# A nanobody interface on sirohydrochlorin cobaltochelatase

Target, sirohydrochlorin cobaltochelatase: MSNSLLLVAHGSRRESSNDEVRHVAMQLQQQLNKPDIEVYCAFLELASPSIAEGLKHCIETGTQQVTVLPYFLSAGRHVSTDIPAIIKEVQALYPDVDIQIIPHLGAATAIPEVLAQLTIKRINASLSSTQKPENIC
Starting binder, a nanobody, numbered like the target from the first residue shown: QVQLQESGGGLVQAGGSLRLSCAASGTLTKYDLIGWYRQAPGKQREWVAGIFSSGSTYYADFVKGRFTISRDNAKNTVFLQMNSLKPEDTAVYYCNRPDLKWGVRPDPWGKGTQVTVSS

A model of the two together, with the target as the first chain:
């Protein structure tokens, strides 16, 4: 069974910000390491492809299921309303394909652990500046 | 179709430097992430570094600080400057260019270029 994963971000006029998302999508494909899952990315606005274009592209490659993953830290209007509305419109055009949205990045139970790790690394680096670290590579 | 050709590999002593080249034939777009990958004998291929046409660069943690990726848009060529080489950098190095507008999987792999770092 072929599956598509569409990583969706807001989009930016600054292309380096969009490139960051595209790079995350590439890393996600590598981390999944699943030949039956194809990763794509799309943007709500300001960058190509749009979410509708990305969904249609996934479907036109012959996928049986599309999973939409919102790359957002909070469930604002975009996650709760705008993205679902776009999905509903595309689903109506392709009734035989299963399009599902999963919880946005910020809803993942691992996020507080990631934030704590980032904070602890900074605190440990600050404490280590007064101590000689091990310099073994 | 865009075709990529790796070159610049060779034998070098530990601590030495090499510069790899990835020459592209065909039209590159702003969505191309031209990247370097490597595969040591008996190991899986791993991503090393990549560069977008925007100039944004990304590096795997294990080579950050020793390798520098750059591109010459006029020549359609991407370079990987490898400094402070270690024996564990010995591998076949490949370049690849997924067009990240519509997907993220690398294209079929070329022949690569052998880098051998002697102790």
């Amino acid at each position: 069974m072929s599956n598509s994963l569409l990583l969706v971000a807001h989009g930016s006029r600054r292309e380096s910000s969009n490139d960051e998302v595209r790079h995350v999508a590439m890393q996600l494909q590598q981390q999944l390491n699943k030949p039956d899952i194809e990763v794509y990315c799309a943007f709500l606005e300001l960058a190509s492809p749009s979410i509708a274009e990305g969904l249609k592209h996934c479907i036109e490659t012959g996928t049986q299921q599309v999973t939409v993953l919102p790359y957002f830290l909070s469930a604002g209007r975009h996650v709760s309303t705008d993205i679902p509305a776009i999905i509903k419109e595309v689903q109506a055009l392709y009734p035989d394909v299963d399009i599902q949205i999963i919880p946005h990045l910020g809803a993942a139970t691992a996020i507080p652990e990631v934030l704590a790790q980032l904070t602890i690394k900074r605190i440990n680096a600050s404490l280590s500046s007064t101590q000689k670290p091990e310099n073994i590579c | 179709q865009v075709q990529l050709q790796e070159s610049g590999g060779g034998l070098v002593q530990a601590g030495g430097s090499l510069r790899l080249s990835c020459a592209a034939s065909g039209t590159l777009t702003k969505y191309d992430l031209i990247g370097w990958y490597r595969q040591a004998p008996g190991k899986q291929r791993e991503w090393v570094a990549g560069i977008f046409s925007s100039g944004s660069t990304y590096y795997a943690d294990f080579v950050k600080g020793r390798f520098t990726i750059s591109r010459d848009n006029a020549k359609n060529t991407v370079f990987l400057q490898m400094n402070s080489l270690k024996p564990e950098d010995t591998a076949v190095y490949y370049c690849n260019r997924p067009d990240l507008k519509w997907g993220v999987r690398p294209d079929p792999w070329g022949k690569g270029t052998q880098v051998t770092v002697s102790s």

Every structure and every effect described here is computed, resting on how a structure prediction model rates the interface, and none of it is measured.

## CDR2 and CDR3 across R22 and H23

Two replacements open the series, F52L in CDR2 and L100M in CDR3. In the starting binder, F52 lies against the target's D19 and R22, and L100 also rests on R22. Is the F52L, L100M variant a stronger or weaker binder than the working design?

Result: Weaker, by a large predicted margin, so the start remains the working design. The model finds no placement it trusts, so new contacts cannot be read. One possible reason is that L52 has no aromatic ring to cover R22.

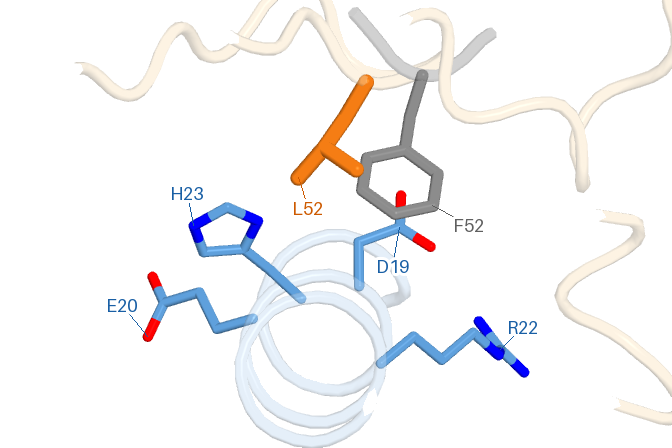
Close-up of F52L, with the old side chain gray, the new one orange and target residues D19, E20, R22 and H23 blue. Only one of the repeated predictions is pictured each time, with dashes for its possible hydrogen bonds; the text follows the consensus of the predictions, so the two can differ.

This round combines Y31K and L33N in CDR1 with Y58D in CDR2. Y31 touches the target's R22, L33 touches M26, and Y58 touches H23. Does the Y31K, L33N, Y58D variant weaken or strengthen the association of the binder with the target?

Result: It weakens it greatly, the model predicts, and the working design stands. Again there is no reliable pose to inspect. K31 would bring a positive charge toward the positively charged R22, which may be part of the trouble, though the three changes cannot be separated.

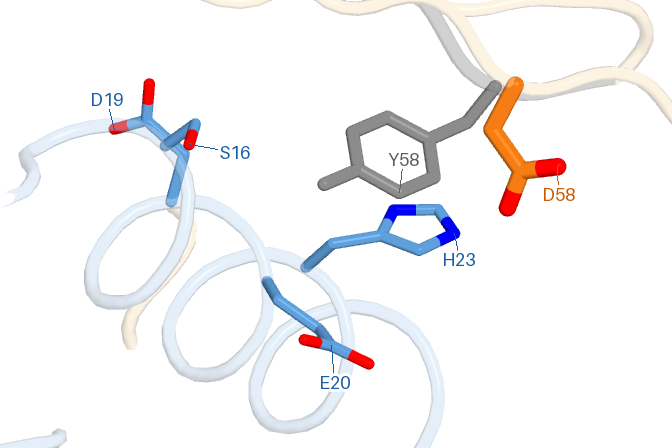
Close-up of Y58D, laid onto the earlier design's pose, with target residues S16, D19, E20 and H23.

Now Y58F is joined by two CDR3 replacements, W102F and V104P. Y58 sits on the target's H23. W102 covers P49, E53 and H57, and its backbone hydrogen-bonds to H57. V104 nestles among A25, M26, Q29 and V39. How does this variant bind the target compared with the working design?

Result: Much more weakly, by prediction, and it is set aside. The modelled pose is too uncertain to yield contacts. Proline is rigid, and may fit poorly at a position so closely surrounded by the target.

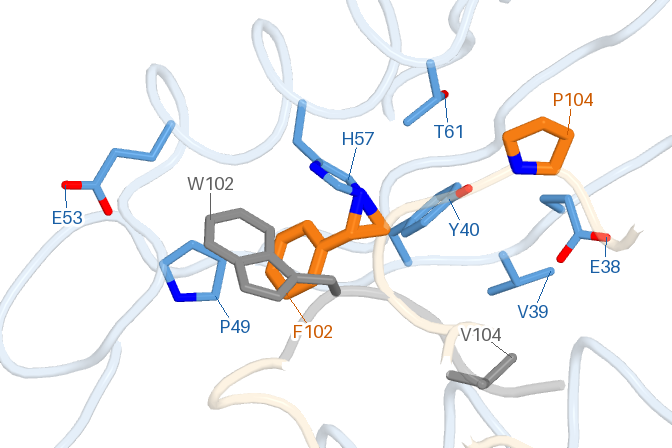
Close-up of W102F and V104P, with target residues E38, V39, Y40, P49, E53, H57 and T61.

The replacements here are S56K and Y58Q in CDR2 and L100V in CDR3. S56 only grazes the target's S16 and D19, while Y58 rests on H23 and L100 on R22. Does the binder bind the target better with S56K, Y58Q and L100V?

Result: No, it is predicted to be far worse, and the working design is unchanged. No dependable pose emerges. On charge alone, K56 should suit the acidic D19, so the known contacts leave this drop unexplained.

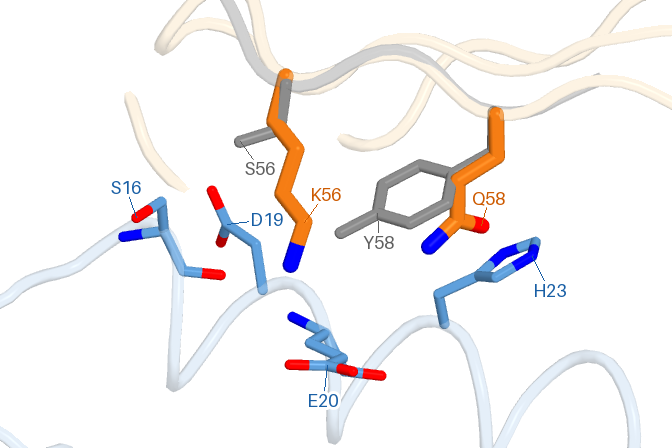
Close-up of Y58Q and S56K, laid onto the earlier design's pose, with target residues S16, D19, E20 and H23.

F52V and L100I change the two positions that opened the series. F52 still covers the target's D19 and R22, and L100 still meets R22. Is the F52V, L100I variant predicted to be an improvement on the working design?

Result: No, it is a large step backward, and the start is kept. The model cannot place this variant with confidence either. Valine is smaller than phenylalanine and has no ring, so it probably covers less of R22.

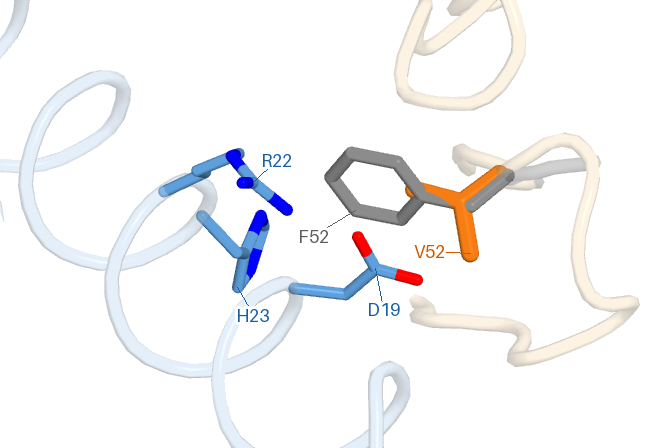
Close-up of F52V, laid onto the earlier design's pose, with target residues D19, R22 and H23.

## CDR1 and CDR3 around M26

L33W in CDR1 is paired with P98V in CDR3. L33 touches the target's M26, and P98 has no lasting contact with the target. Is the L33W, P98V variant a stronger or weaker binder than the working design?

Result: Stronger, according to the prediction, and both replacements are carried forward. W33 covers H23 as well as M26, and V98 now reaches M26. Nearby, F52 gains H23 and L100 gains M26, while Y31 loses R22. A larger nonpolar surface around M26 is a likely reason, but the round does not divide the credit.

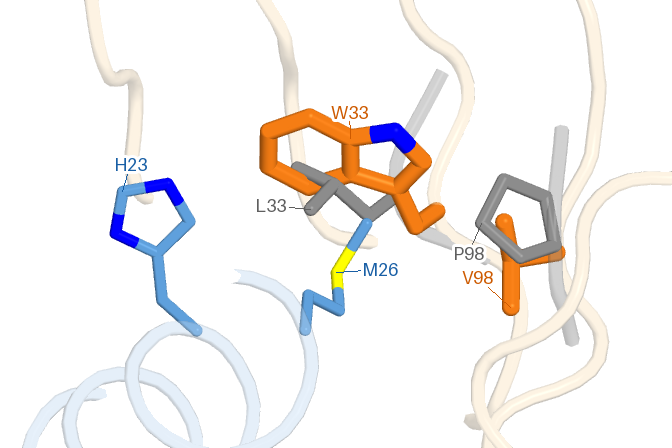
Close-up of L33W and P98V, with target residues H23 and M26.

## CDR3 beside H57

This round brings Y58K in CDR2 and W102N in CDR3. Y58 touches the target's H23. W102 lies on H57 and also hydrogen-bonds to it through its backbone. Does the Y58K, W102N variant weaken or strengthen the association of the binder with the target?

Result: It is predicted to weaken it, so the working design stays. K58 keeps H23 and adds the oppositely charged E20, but N102 merely brushes Y40 and H57, and the backbone bond is gone. Small, polar asparagine probably cannot replace tryptophan's broad surface.

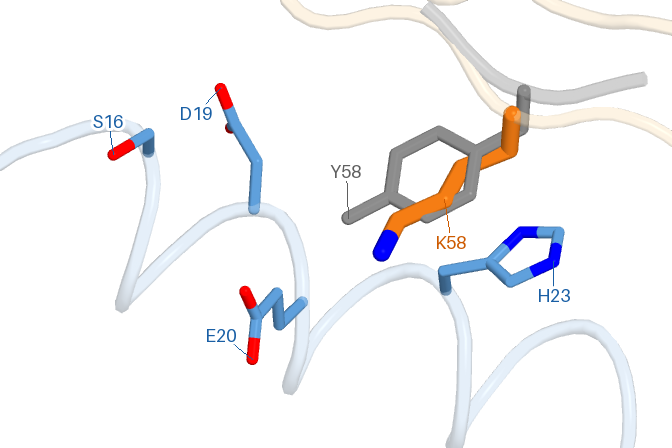
Close-up of Y58K, with target residues S16, D19, E20 and H23.

W102N returns, this time with F52H in CDR2. In the working design, F52 covers the target's D19, R22 and H23, and W102 holds H57 as before. How does the F52H, W102N variant bind the target compared with the working design?

Result: Far more weakly, the model expects, and neither replacement is kept. It offers no trustworthy pose. Histidine keeps a ring, but a smaller and more polar one, which may suit this spot less well. The loss of W102 could also contribute.

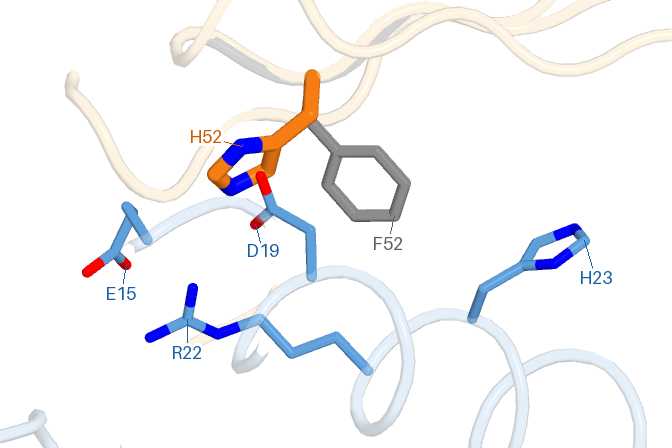
Close-up of F52H, laid onto the earlier design's pose, with target residues E15, D19, R22 and H23.

## CDR2 along the acidic helix residues

S54F and S56R are neighbors in CDR2. S54 touches the target's E15 and hydrogen-bonds to D19, while S56 makes only slight contact with S16 and D19. Does the binder bind the target better with S54F and S56R?

Result: No, the prediction is much worse, and the working design holds. R56 does form a salt bridge with E20, and F54 stays on E15. However, F54 loses the hydrogen bond to D19, since its side chain has no group to make one. W33 also loses H23, and F52 loses R22.

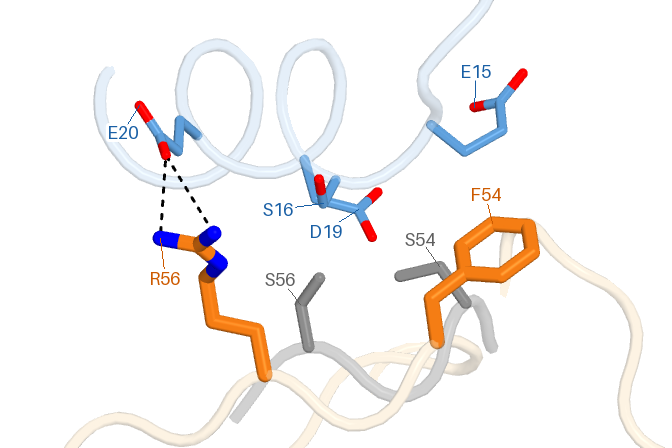
Close-up of S54F and S56R, with target residues E15, S16, D19 and E20.

W33Y in CDR1 is combined with F52V in CDR2. W33 covers the target's H23 and M26, and F52 covers D19, R22 and H23. Is the W33Y, F52V variant predicted to be an improvement on the working design?

Result: No, it is a step backward, and the working design remains. Y33 keeps both of W33's partners, but V52 retains only D19. The smaller side chain at 52 is a plausible cause, though the change at 33 may matter too.

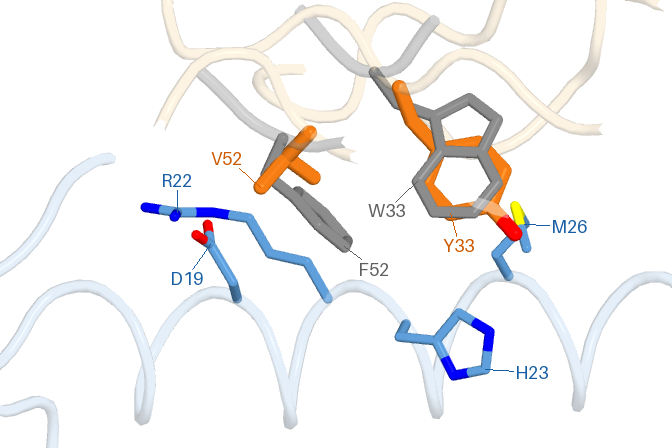
Close-up of W33Y and F52V, with target residues D19, R22, H23 and M26.

## CDR3 against the V39 strand

S53R in CDR2 accompanies V104A in CDR3. S53 has no steady contact with the target, whereas V104 sits among A25, M26, Q29 and V39. Is the S53R, V104A variant a stronger or weaker binder than the working design?

Result: Stronger, by prediction, and both replacements join the working design. A104 keeps all four neighbors and gains a backbone-to-backbone hydrogen bond with V39. Small alanine may allow a closer approach there. R53 still lacks a steady contact, so its share is unclear. Y31 also regains R22.

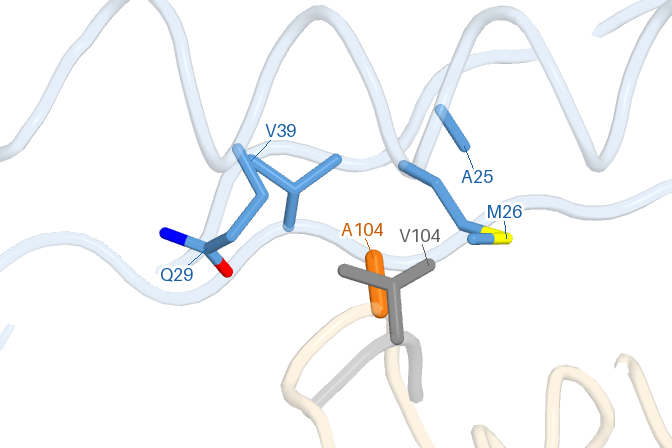
Close-up of V104A, with target residues A25, M26, Q29 and V39.

## CDR1 near E15 and S48

K30L in CDR1, Y58F in CDR2 and L100Y in CDR3 come together. K30 lightly touches the target's E15, D19 and R22. Y58 rests on H23, and L100 on R22 and M26. Does this variant weaken or strengthen the association of the binder with the target?

Result: The model predicts that it weakens it, and the working design is retained. F58 adds E20 and Y100 keeps both partners, but L30 has no steady contact and Y31 loses R22 and S48. Losing lysine's positive charge near E15 and D19 may be costly.

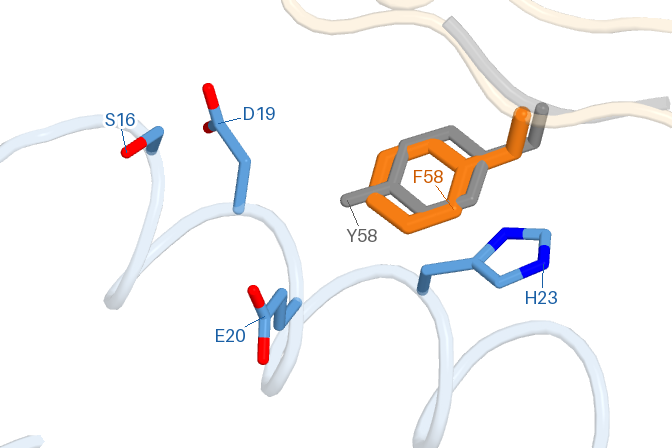
Close-up of Y58F, with target residues S16, D19, E20 and H23.

K30I and Y31F alter CDR1, and F52Y alters CDR2. K30 makes light contact with the target's E15, D19 and R22, Y31 touches R22 and S48, and F52 covers D19 and R22. How does this variant bind the target compared with the working design?

Result: Much more weakly, in the model's estimate, so nothing is carried forward. Y52 actually gains H23, including a hydrogen bond to its backbone. Yet I30 has no steady contact, and F31 keeps only S48. The loss of charge at 30 may again count, but the contacts do not fully explain so large a drop.

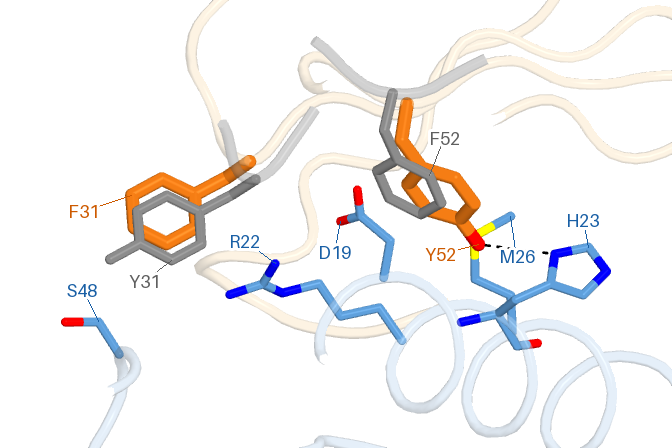
Close-up of F52Y and Y31F, with target residues D19, R22, H23, M26 and S48.

## CDR2 positions 56 and 58

Y58F and L100Y reappear, now with S56L. In the working design S56 touches the target's D19 and hydrogen-bonds to it. Y58 sits on H23, and L100 on R22 and M26. Does the binder bind the target better with S56L, Y58F and L100Y?

Result: No, it is predicted to be far worse, and the working design stays. L56 touches S16 and D19, F58 adds E20, and Y100 keeps its partners, while Y31 loses R22 and S48. Leucine cannot replace serine's hydrogen bond to D19, which may be one cost.

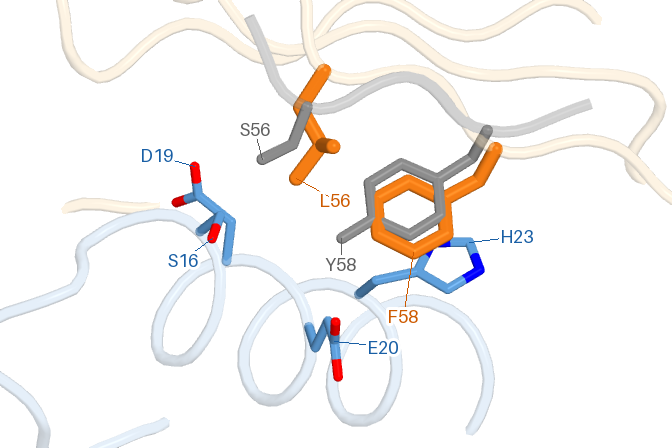
Close-up of Y58F and S56L, with target residues S16, D19, E20 and H23.

The same three positions now carry S56F, Y58A and L100I. S56 still bonds to the target's D19, Y58 rests on H23, and L100 meets R22 and M26. Is this variant predicted to be an improvement on the working design?

Result: Yes, an improvement, and all three replacements are carried forward. F56 spreads over S16, D19, E20 and H23, while A58 hardly meets H23 and I100 keeps only R22. The aromatic F56 seems to take over Y58's place on H23, although the three effects remain unseparated.

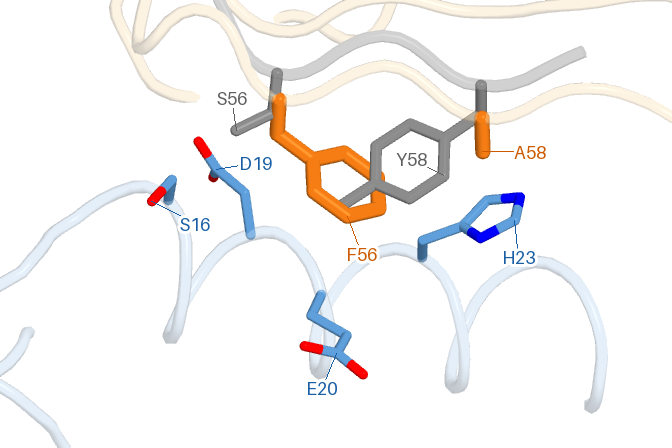
Close-up of S56F and Y58A, with target residues S16, D19, E20 and H23.

F52P, S54L and F56Y all fall in CDR2. F52 covers the target's D19, R22 and M26. S54 touches E15 and S16 and bonds to D19, and F56 lies across S16, D19, E20 and H23. Is the F52P, S54L, F56Y variant a stronger or weaker binder than the working design?

Result: Weaker, by a large predicted margin, and the working design is unchanged. The binder shifts on the target, and none of the three new residues holds a steady contact. R53 gains a salt bridge with D19, which evidently does not compensate. P52 lacks phenylalanine's ring, a likely part of the loss.

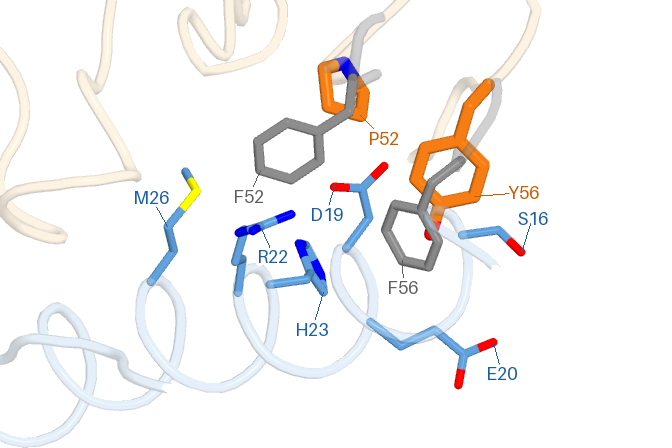
Close-up of F56Y and F52P, with target residues S16, D19, E20, R22, H23 and M26.

## The assembled interface

The best design overall is the one carrying L33W, P98V, S53R, V104A, S56F, Y58A and L100I, and it is predicted to be far better than the start.

Final binder: QVQLQESGGGLVQAGGSLRLSCAASGTLTKYDWIGWYRQAPGKQREWVAGIFRSGFTAYADFVKGRFTISRDNAKNTVFLQMNSLKPEDTAVYYCNRVDIKWGARPDPWGKGTQVTVSS

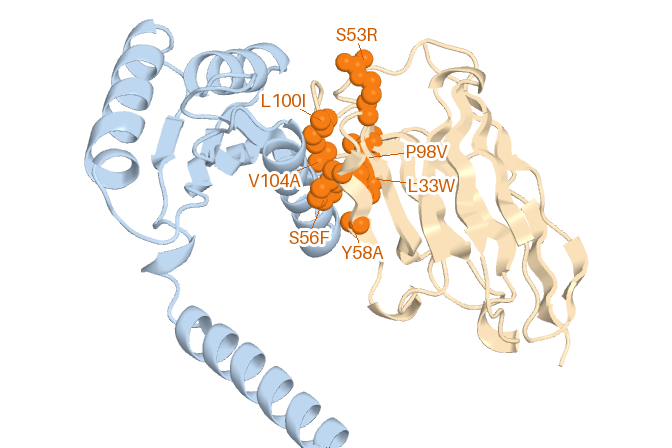
The whole final complex, target pale blue and binder pale orange, with the side chains that differ from the start as orange spheres.

## What this target wants from a binder

The predictions favor a broad aromatic and nonpolar surface over R22, H23 and M26. Phenylalanine at 52 is the safest choice: leucine, valine, histidine, tyrosine and proline all appear in losing rounds, though never alone. Tryptophan at 33 and valine at 98 arrive together in a gain, and both reach M26.

Position 56 favors phenylalanine, at least beside alanine at 58. Lysine, arginine, leucine and tyrosine at 56 all come with large losses, always in company. A positive charge facing D19 and E20 is therefore no guarantee, even when it forms a salt bridge. Serine at 54 is worth keeping for its bond to D19, and lysine at 30 for its charge near E15.

In CDR3, alanine at 104 suits the close contact with V39, while proline there is best avoided. Tryptophan at 102 covers H57, and no round that replaces it does well. R105 is never varied, but it pairs with E38 and bonds to the backbone of K34, P35 and I37, so keeping it is sensible.

Finally, added contacts alone are a poor guide, since several losing variants gain some. What the predictions favor is keeping the large aromatic contacts and the D19 bond together.